User: How can a nanobody grip a largely helical surface where water-avoiding aromatic rings lie among charged side chains that prefer to stay wet?

The target is a tetratricopeptide repeat protein: MTTTTDPKFPDVEVQLTGEDGNAFFIVARVRKALERAGHREEAKQFFDQALKGTYDELIQTCMEWVTVH

The starting binder is: QVQLVESGGGLVQAGDSLRLSCAASGRSSSNYVDGWFRQALGKEREFVAVINKSGGLTYYTDSVKGRFTISRDNAKNTVYLQMNSLKPEDTAVYYCARGDAYYVDNVYDPSDYDYWGQGTQVTVSS

Modelled complex:
């Protein structure tokens, strides 16, 4: 797990802005992208994991699950 | 069913501080967010701040950044809004709100929150 750089769903792509982001907006955007790709159960798992910690941990979780631009 | 009760409002002078409390009771979803909104006379209810269940994520409207701090004490199931350097334009009824975090797509949007307190009046005189 610690040696891979590929996200769980590399075909799901999400654009994050380069500005100070609203963590709640970022999480909702990734959740919707996962749901739209048909990964409804996984979107719930992502969402629960992403909201547990800090902003930096949230960003890391996004990068582990989807392709972030 | 969740019940939210605000307290701590009052009449203060510009530059003063107030601390609002929002005591929550009842059954909540396993993952929720809590927010503070305010409504000045003749205006729409506007977002002030939001906090996640763990307290590790917060966000503020620009006009209160650096002056207001949202926090929580989960042992007391209570959310706080510390308001410093109060200005007359902060005068409003302040409401706390709770929404299912999964369904709060836009933290600024009051319609995304399921539960609301009765409100507490904050009046800041110059």
């Amino acid at each position: 797990m610690t040696t891979t750089t590929d996200p769980k769903f590399p075909d799901v792509e999400v654009q994050l802005t380069g500005e100070d982001g609203n963590a709640f907006f970022i999480v909702a955007r990734v959740r919707k992208a996962l749901e739209r790709a048909g990964h409804r159960e996984e979107a719930k798992q992502f969402f629960d994991q992403a909201l547990k910690g800090t902003y930096d941990e949230l960003i890391q979780t996004c990068m582990e699950w989807v392709t972030v631009h | 069913q969740v019940q939210l009760v605000e307290s701590g409002g009052g009449l203060v002078q510009a530059g003063d501080s107030l601390r609002l409390s929002c005591a929550a009771s009842g059954r909540s979803s396993s993952n929720y967010v809590d927010g503070w909104f305010r409504q000045a006379l003749g205006k729409e209810r506007e977002f002030v701040a939001v906090i996640n269940k763990s307290g590790g994520l917060t966000y503020y409207t620009d006009s209160v950044k650096g002056r207001f701090t949202i926090s929580r004490d989960n042992a007391k199931n209570t959310v706080y809004l510390q308001m410093n350097s109060l200005k007359p334009e902060d005068t409003a009824v302040y409401y706390c709100a709770r929404g299912d975090a999964y369904y709060v797509d836009n933290v600024y949007d009051p319609s995304d929150y399921d539960y609301w307190g009765q409100g507490t009046q904050v009046t800041v005189s110059s």

Advisor: In general, by covering nonpolar surface while giving polar groups partners. All structures and outcomes here are computed, not measured. Each variant mutates the template, meaning the best binder so far.

User: Does the variant with Asn52 to Ser and Asp112 to Glu bind more tightly?

Advisor: Yes, it is predicted to, and it becomes the template. In CDR2, Ser52 stays against target Phe24 but drops asparagine's hydrogen bond to the target Leu51 backbone, while binder Leu57 reaches target Leu58. Position 112 has no steady contact either way, and neither mutation can be credited alone.

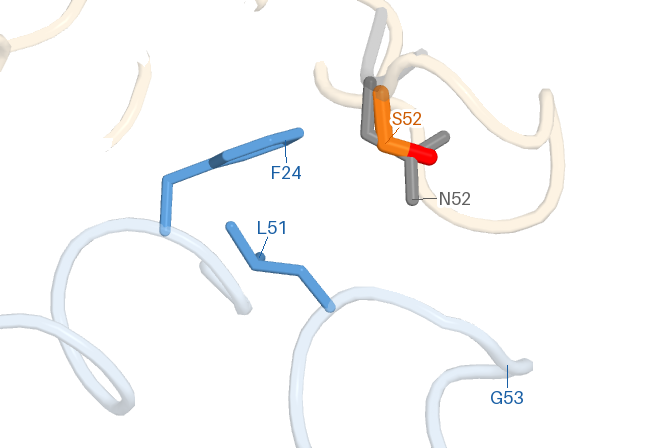
Asn52 to Ser near target Phe24, Leu51 and Gly53, with the old side chain gray, the new orange and the target blue. Throughout, dashed lines are the polar contacts of just the one model drawn; the description keeps to bonds found in a majority of the models.

User: Is Leu57 to Arg with Tyr108 to Ile an improvement?

Advisor: No, it's a large predicted step backward. Arg57 hydrogen-bonds to the target backbone but gives up leucine's contacts with target Leu51, Thr54, Tyr55 and Leu58. A charge probably suits that mostly nonpolar patch poorly. In CDR3, Ile108 also loses target Phe25.

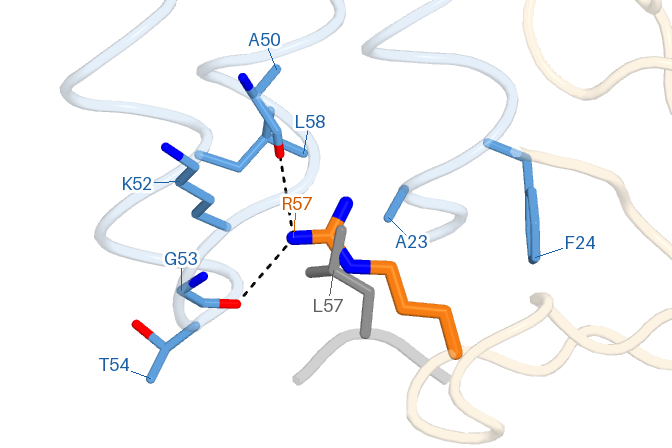
Leu57 to Arg beside target Ala23, Phe24, Ala50 and Gly53.

User: Does Tyr102 to Phe with Tyr108 to Trp reduce binding?

Advisor: Yes, predicted binding falls. In CDR3, Phe102 still rests on target Arg31, Lys44 and Phe47 but lacks the hydroxyl that bonds to Glu35. Trp108 keeps target Phe25, while binder Asn106 loses it. Either mutation could be responsible.

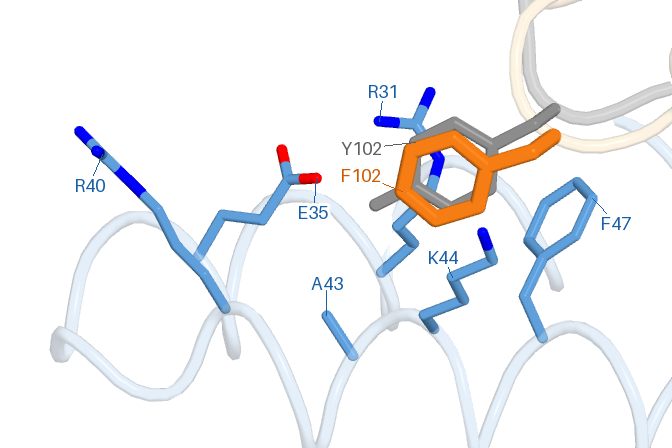
Tyr102 to Phe among target Arg31, Glu35, Lys44 and Phe47.

User: Does the Gly56 to Lys variant bind more tightly?

Advisor: Yes, modelled binding is tighter, and Lys56 joins the template. Glycine only grazes target Gly53 and Thr54, whereas lysine lies against both, and its long chain plausibly covers more surface. Binder Ser54 also settles against target Lys52, and binder Tyr102 gains a backbone hydrogen bond to target Arg31.

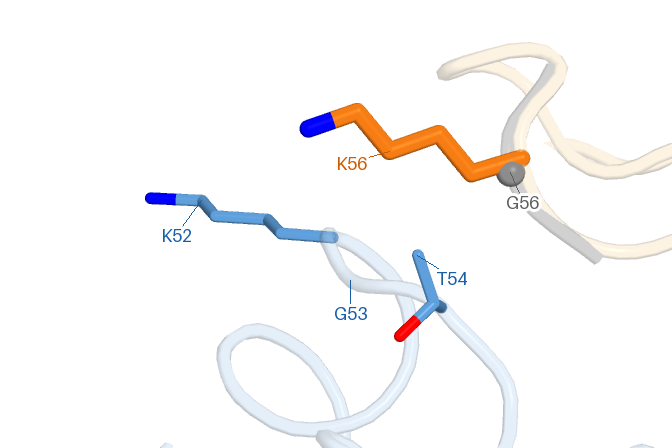
Gly56 to Lys beside target Lys52, Gly53 and Thr54.

User: Do Ile51 to Trp and Thr58 to Trp improve on this template?

Advisor: No, they're a computed step backward. Both positions merely brush target Phe24, before and after. CDR3 gains contacts, but binder Ser54 loses target Lys52 and binder Leu57 loses target Ala23, suggesting that the bulky rings disturb CDR2.

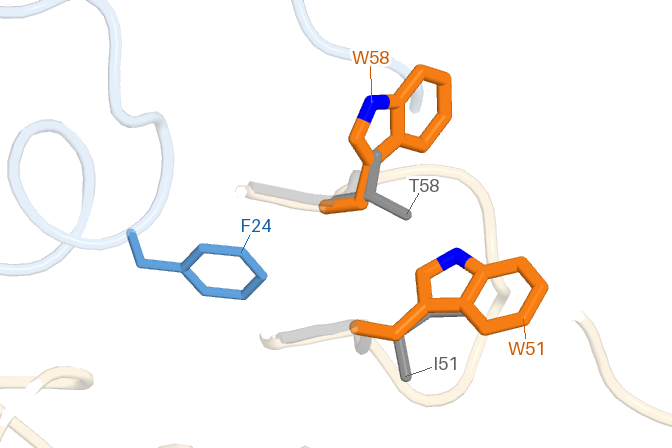
Ile51 to Trp and Thr58 to Trp near target Phe24.

User: Does Val50 to Thr with Tyr59 to Pro weaken binding?

Advisor: Yes, greatly, in the prediction. Pro59 keeps target Asn22 and Phe24 but loses tyrosine's packing and hydrogen bond with target Asp20. Thr50 still meets Phe24, though with a more polar side chain. Both changes may hurt.

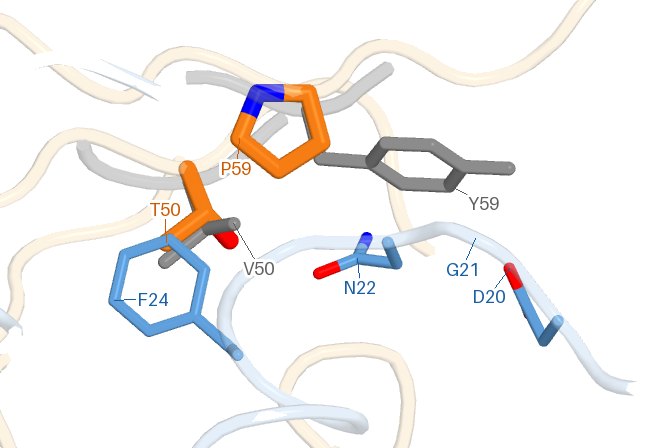
Tyr59 to Pro and Val50 to Thr by target Asp20, Asn22 and Phe24.

User: Is binding tighter with Val107 to Pro and Tyr108 to Thr?

Advisor: No, it is expected to be weaker. Pro107 retains valine's contact with target Phe24, but the short Thr108 loses target Phe25, and binder Tyr59 loses its hydrogen bond to target Asp20. Proline may also constrain CDR3 unfavorably.

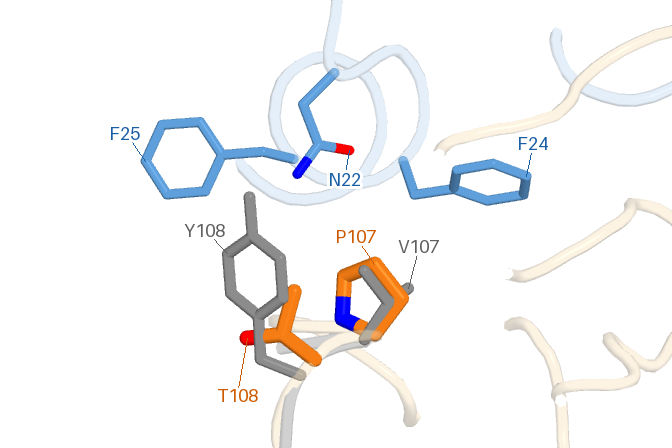
Val107 to Pro and Tyr108 to Thr near target Asn22, Phe24 and Phe25.

User: Is the variant with Ser54 to Tyr and Tyr102 to Asp an improvement?

Advisor: No, it's a predicted setback. Tyr54 lies against target Leu51 and Lys52 but forfeits serine's hydrogen bond. Asp102 only skims target Phe47, abandoning tyrosine's contacts with Arg31, Glu35 and Lys44. A small carboxylate probably cannot cover that surface as a ring does.

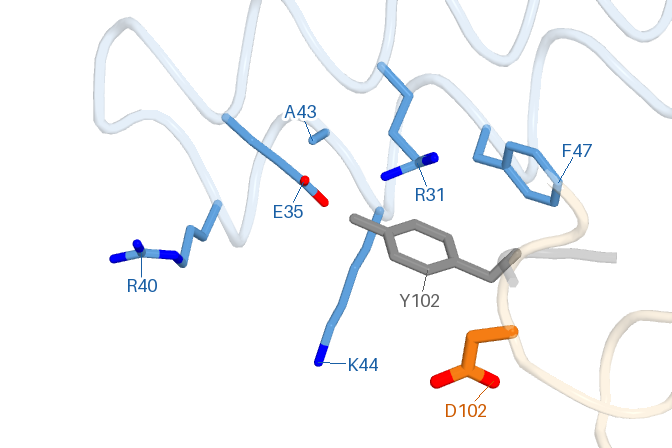
Tyr102 to Asp among target Arg31, Glu35, Lys44 and Phe47.

User: Does Tyr108 to Leu reduce binding?

Advisor: No, predicted binding holds, though the template keeps tyrosine. Leucine preserves the contact with target Phe25, so a nonaromatic hydrophobic side chain appears sufficient here.

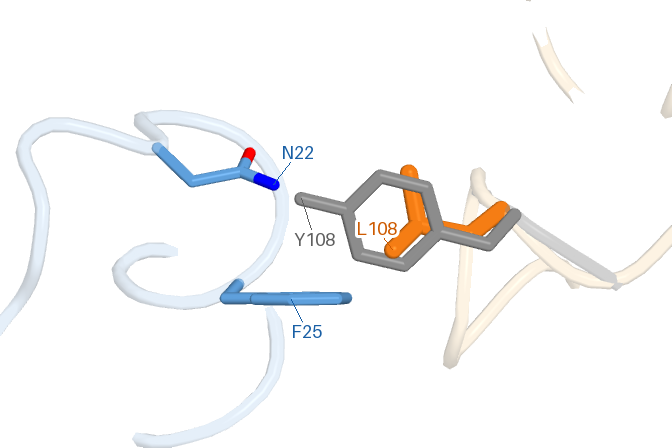
Tyr108 to Leu beside target Asn22 and Phe25.

User: Does Ser52 to Val with Tyr59 to Gly give tighter binding?

Advisor: No, computed binding is far weaker. Val52 touches target Phe24 as serine does, but Gly59 loses target Asp20 and Asn22 and scarcely reaches Phe24. Binder Ser54 also loses its hydrogen bond. The missing ring is the likelier cause, although this pair doesn't isolate it.

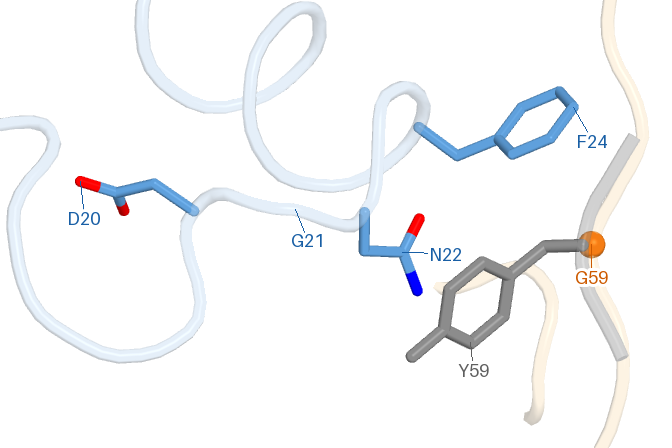
Tyr59 to Gly by target Asp20, Asn22 and Phe24.

User: Are Asn31 to Ser and Leu57 to Gly an improvement?

Advisor: No, they're a big step backward in the model. In CDR1, Ser31 loses the hydrogen bond to target Asp48. Gly57 gives up leucine's packing across target Ala23, Phe24, Leu51, Thr54 and Tyr55, probably leaving nonpolar surface uncovered. Some CDR3 contacts go too.

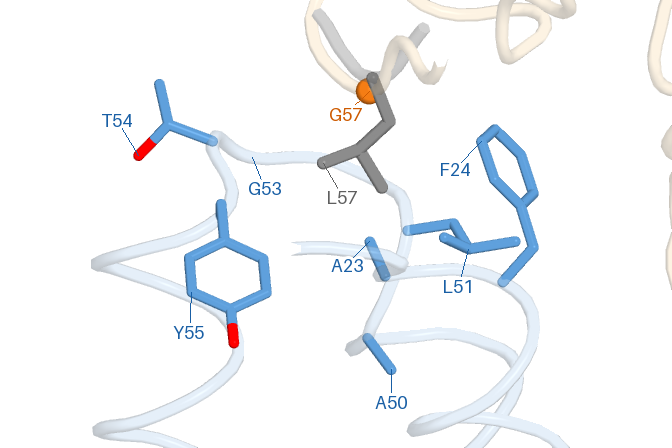
Leu57 to Gly near target Ala23, Phe24, Leu51 and Tyr55.

User: Do Ser52 to Leu and Tyr102 to Trp reduce binding?

Advisor: No, they increase predicted binding, and both enter the template. Leu52 keeps target Phe24 and adds target Leu51. Trp102 retains target Arg31, Lys44 and Phe47 but loses Glu35. Binder Asn31 and Ser54 lose their hydrogen bonds, while binder Lys56 gains one to the target Lys52 backbone. Greater nonpolar coverage may outweigh the losses, but the credit belongs to the pair.

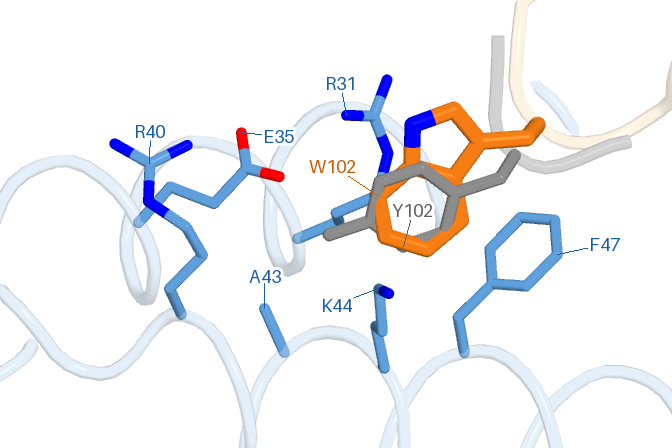
Tyr102 to Trp among target Arg31, Glu35, Lys44 and Phe47.

User: Does the variant with Val33 to Pro and Tyr108 to Leu bind more tightly?

Advisor: No, it is predicted to bind far more weakly. Pro33 loses valine's contact with target Phe24. Tyr108 hardly meets target Asn22 in this template, and Leu108 has no stable partner. Since that leucine is tolerated in the earlier template, suspicion falls on proline.

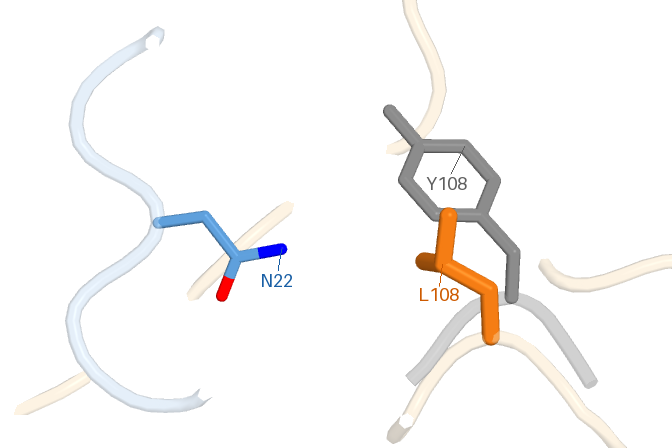
Tyr108 to Leu near target Asn22.

User: Is Tyr59 to Asn an improvement?

Advisor: No, this mutation alone is a major predicted setback. Asn59 still meets target Asn22 and Phe24 but loses Gly21 and the hydrogen bond to Asp20. Polarity apparently isn't enough: tyrosine offers a broad ring and the reach to place a hydroxyl at that carboxylate.

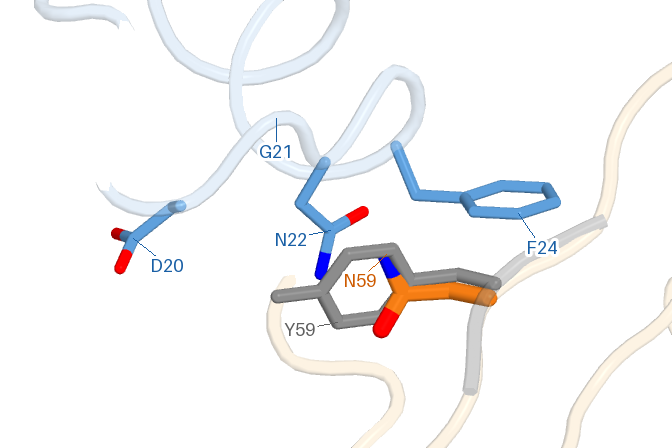
Tyr59 to Asn by target Asp20, Gly21, Asn22 and Phe24.

User: Does Leu57 to Met with Tyr59 to Val reduce binding?

Advisor: Yes, modelled binding drops sharply. Met57 keeps target Ala23 and Phe24 but trades Thr54 and Tyr55 for Leu51 and Leu58. Val59 loses target Asp20 and Gly21, as asparagine does, which could explain the drop without implicating methionine.

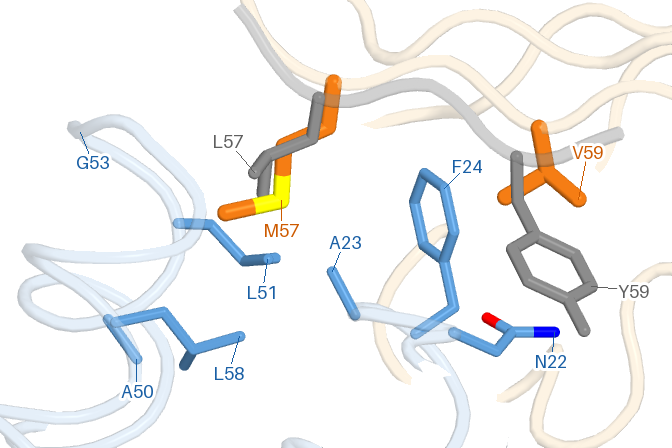
Leu57 to Met and Tyr59 to Val near target Asn22, Phe24, Leu51 and Leu58.

User: Is binding tighter with Leu52 to Phe and Val107 to Phe?

Advisor: No, it is computed to be much weaker. Both rings keep their predecessors' contacts, and Phe107 adds target Asn22. However, binder Val50 and Leu57 lose target Phe24 even as binder Val104 gains it, suggesting that the extra bulk crowds its neighbors away.

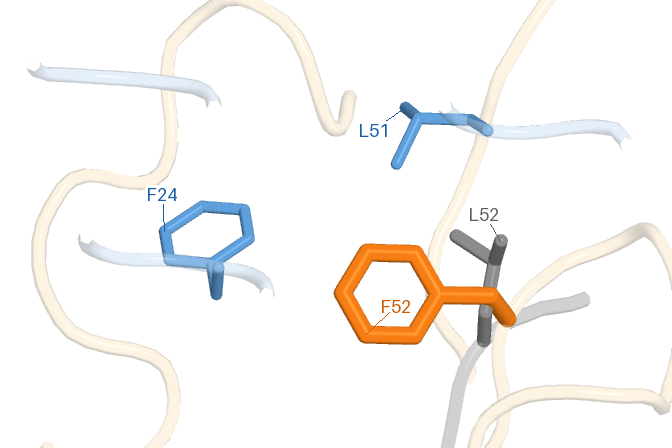
Leu52 to Phe beside target Phe24 and Leu51.

User: Is Ile51 to Trp with Asp105 to Phe an improvement?

Advisor: No, it's predicted to be far worse. In the template, Asp105 touches target Ala28 and forms salt bridges with Arg31 and Lys32, while binder Ile51 has no steady contact. The variant cannot be placed reliably, so its contacts offer no explanation. Lost charge pairing is plausible, but Trp51 may contribute.

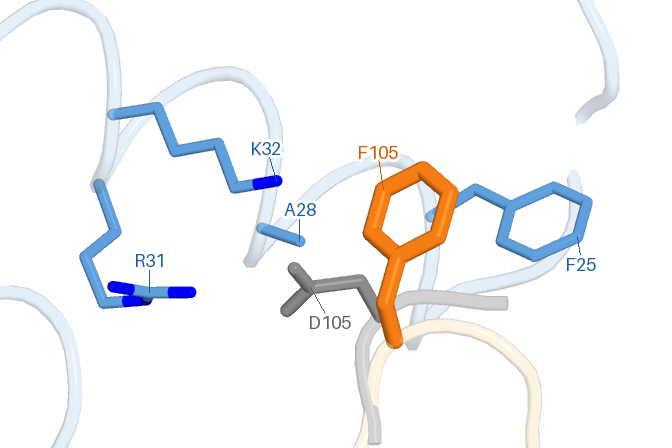
Asp105 to Phe near target Ala28, Arg31 and Lys32.

User: Which design is best overall?

Advisor: The template carrying Asn52 to Leu (by way of Ser), Gly56 to Lys, Tyr102 to Trp and Asp112 to Glu. Its predicted binding is far better than the start's, with a confidently modelled interface.

Its sequence is: QVQLVESGGGLVQAGDSLRLSCAASGRSSSNYVDGWFRQALGKEREFVAVILKSGKLTYYTDSVKGRFTISRDNAKNTVYLQMNSLKPEDTAVYYCARGDAWYVDNVYDPSEYDYWGQGTQVTVSS

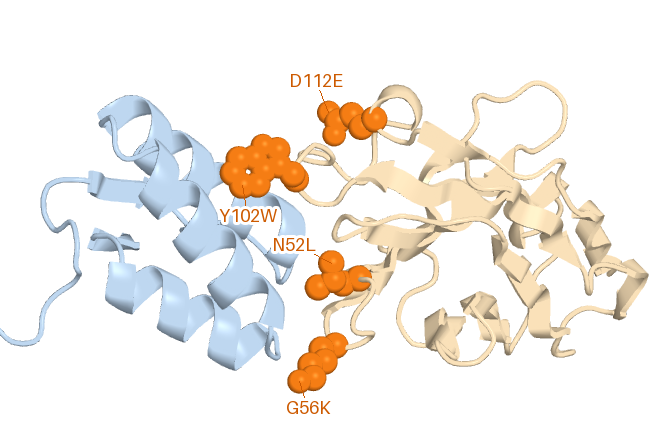
The final complex, with the target pale blue, the binder pale orange and side chains differing from the start as orange spheres.

User: What does this target want from a binder?

Advisor: The predictions favor surrounding target Phe24 with moderately sized aliphatic side chains: binder Val33, Val50, Leu52, Leu57 and Val107. Binder Tyr59 adds a ring there and a hydrogen bond to target Asp20, and every variant replacing it fares far worse. Nearby, binder Lys56 is favored over glycine.

In CDR3, they favor a large aromatic at 102 against target Arg31, Lys44 and Phe47, and apparently an acid at 105 facing target Arg31 and Lys32. Binder position 108 can tolerate leucine.

They argue against shrinking binder residues 59 or 102, arginine or glycine at 57, proline at contact positions, and extra aromatic bulk at 51, 52, 58 or 107. Most of those warnings come from paired mutations, so individual blame remains an inference.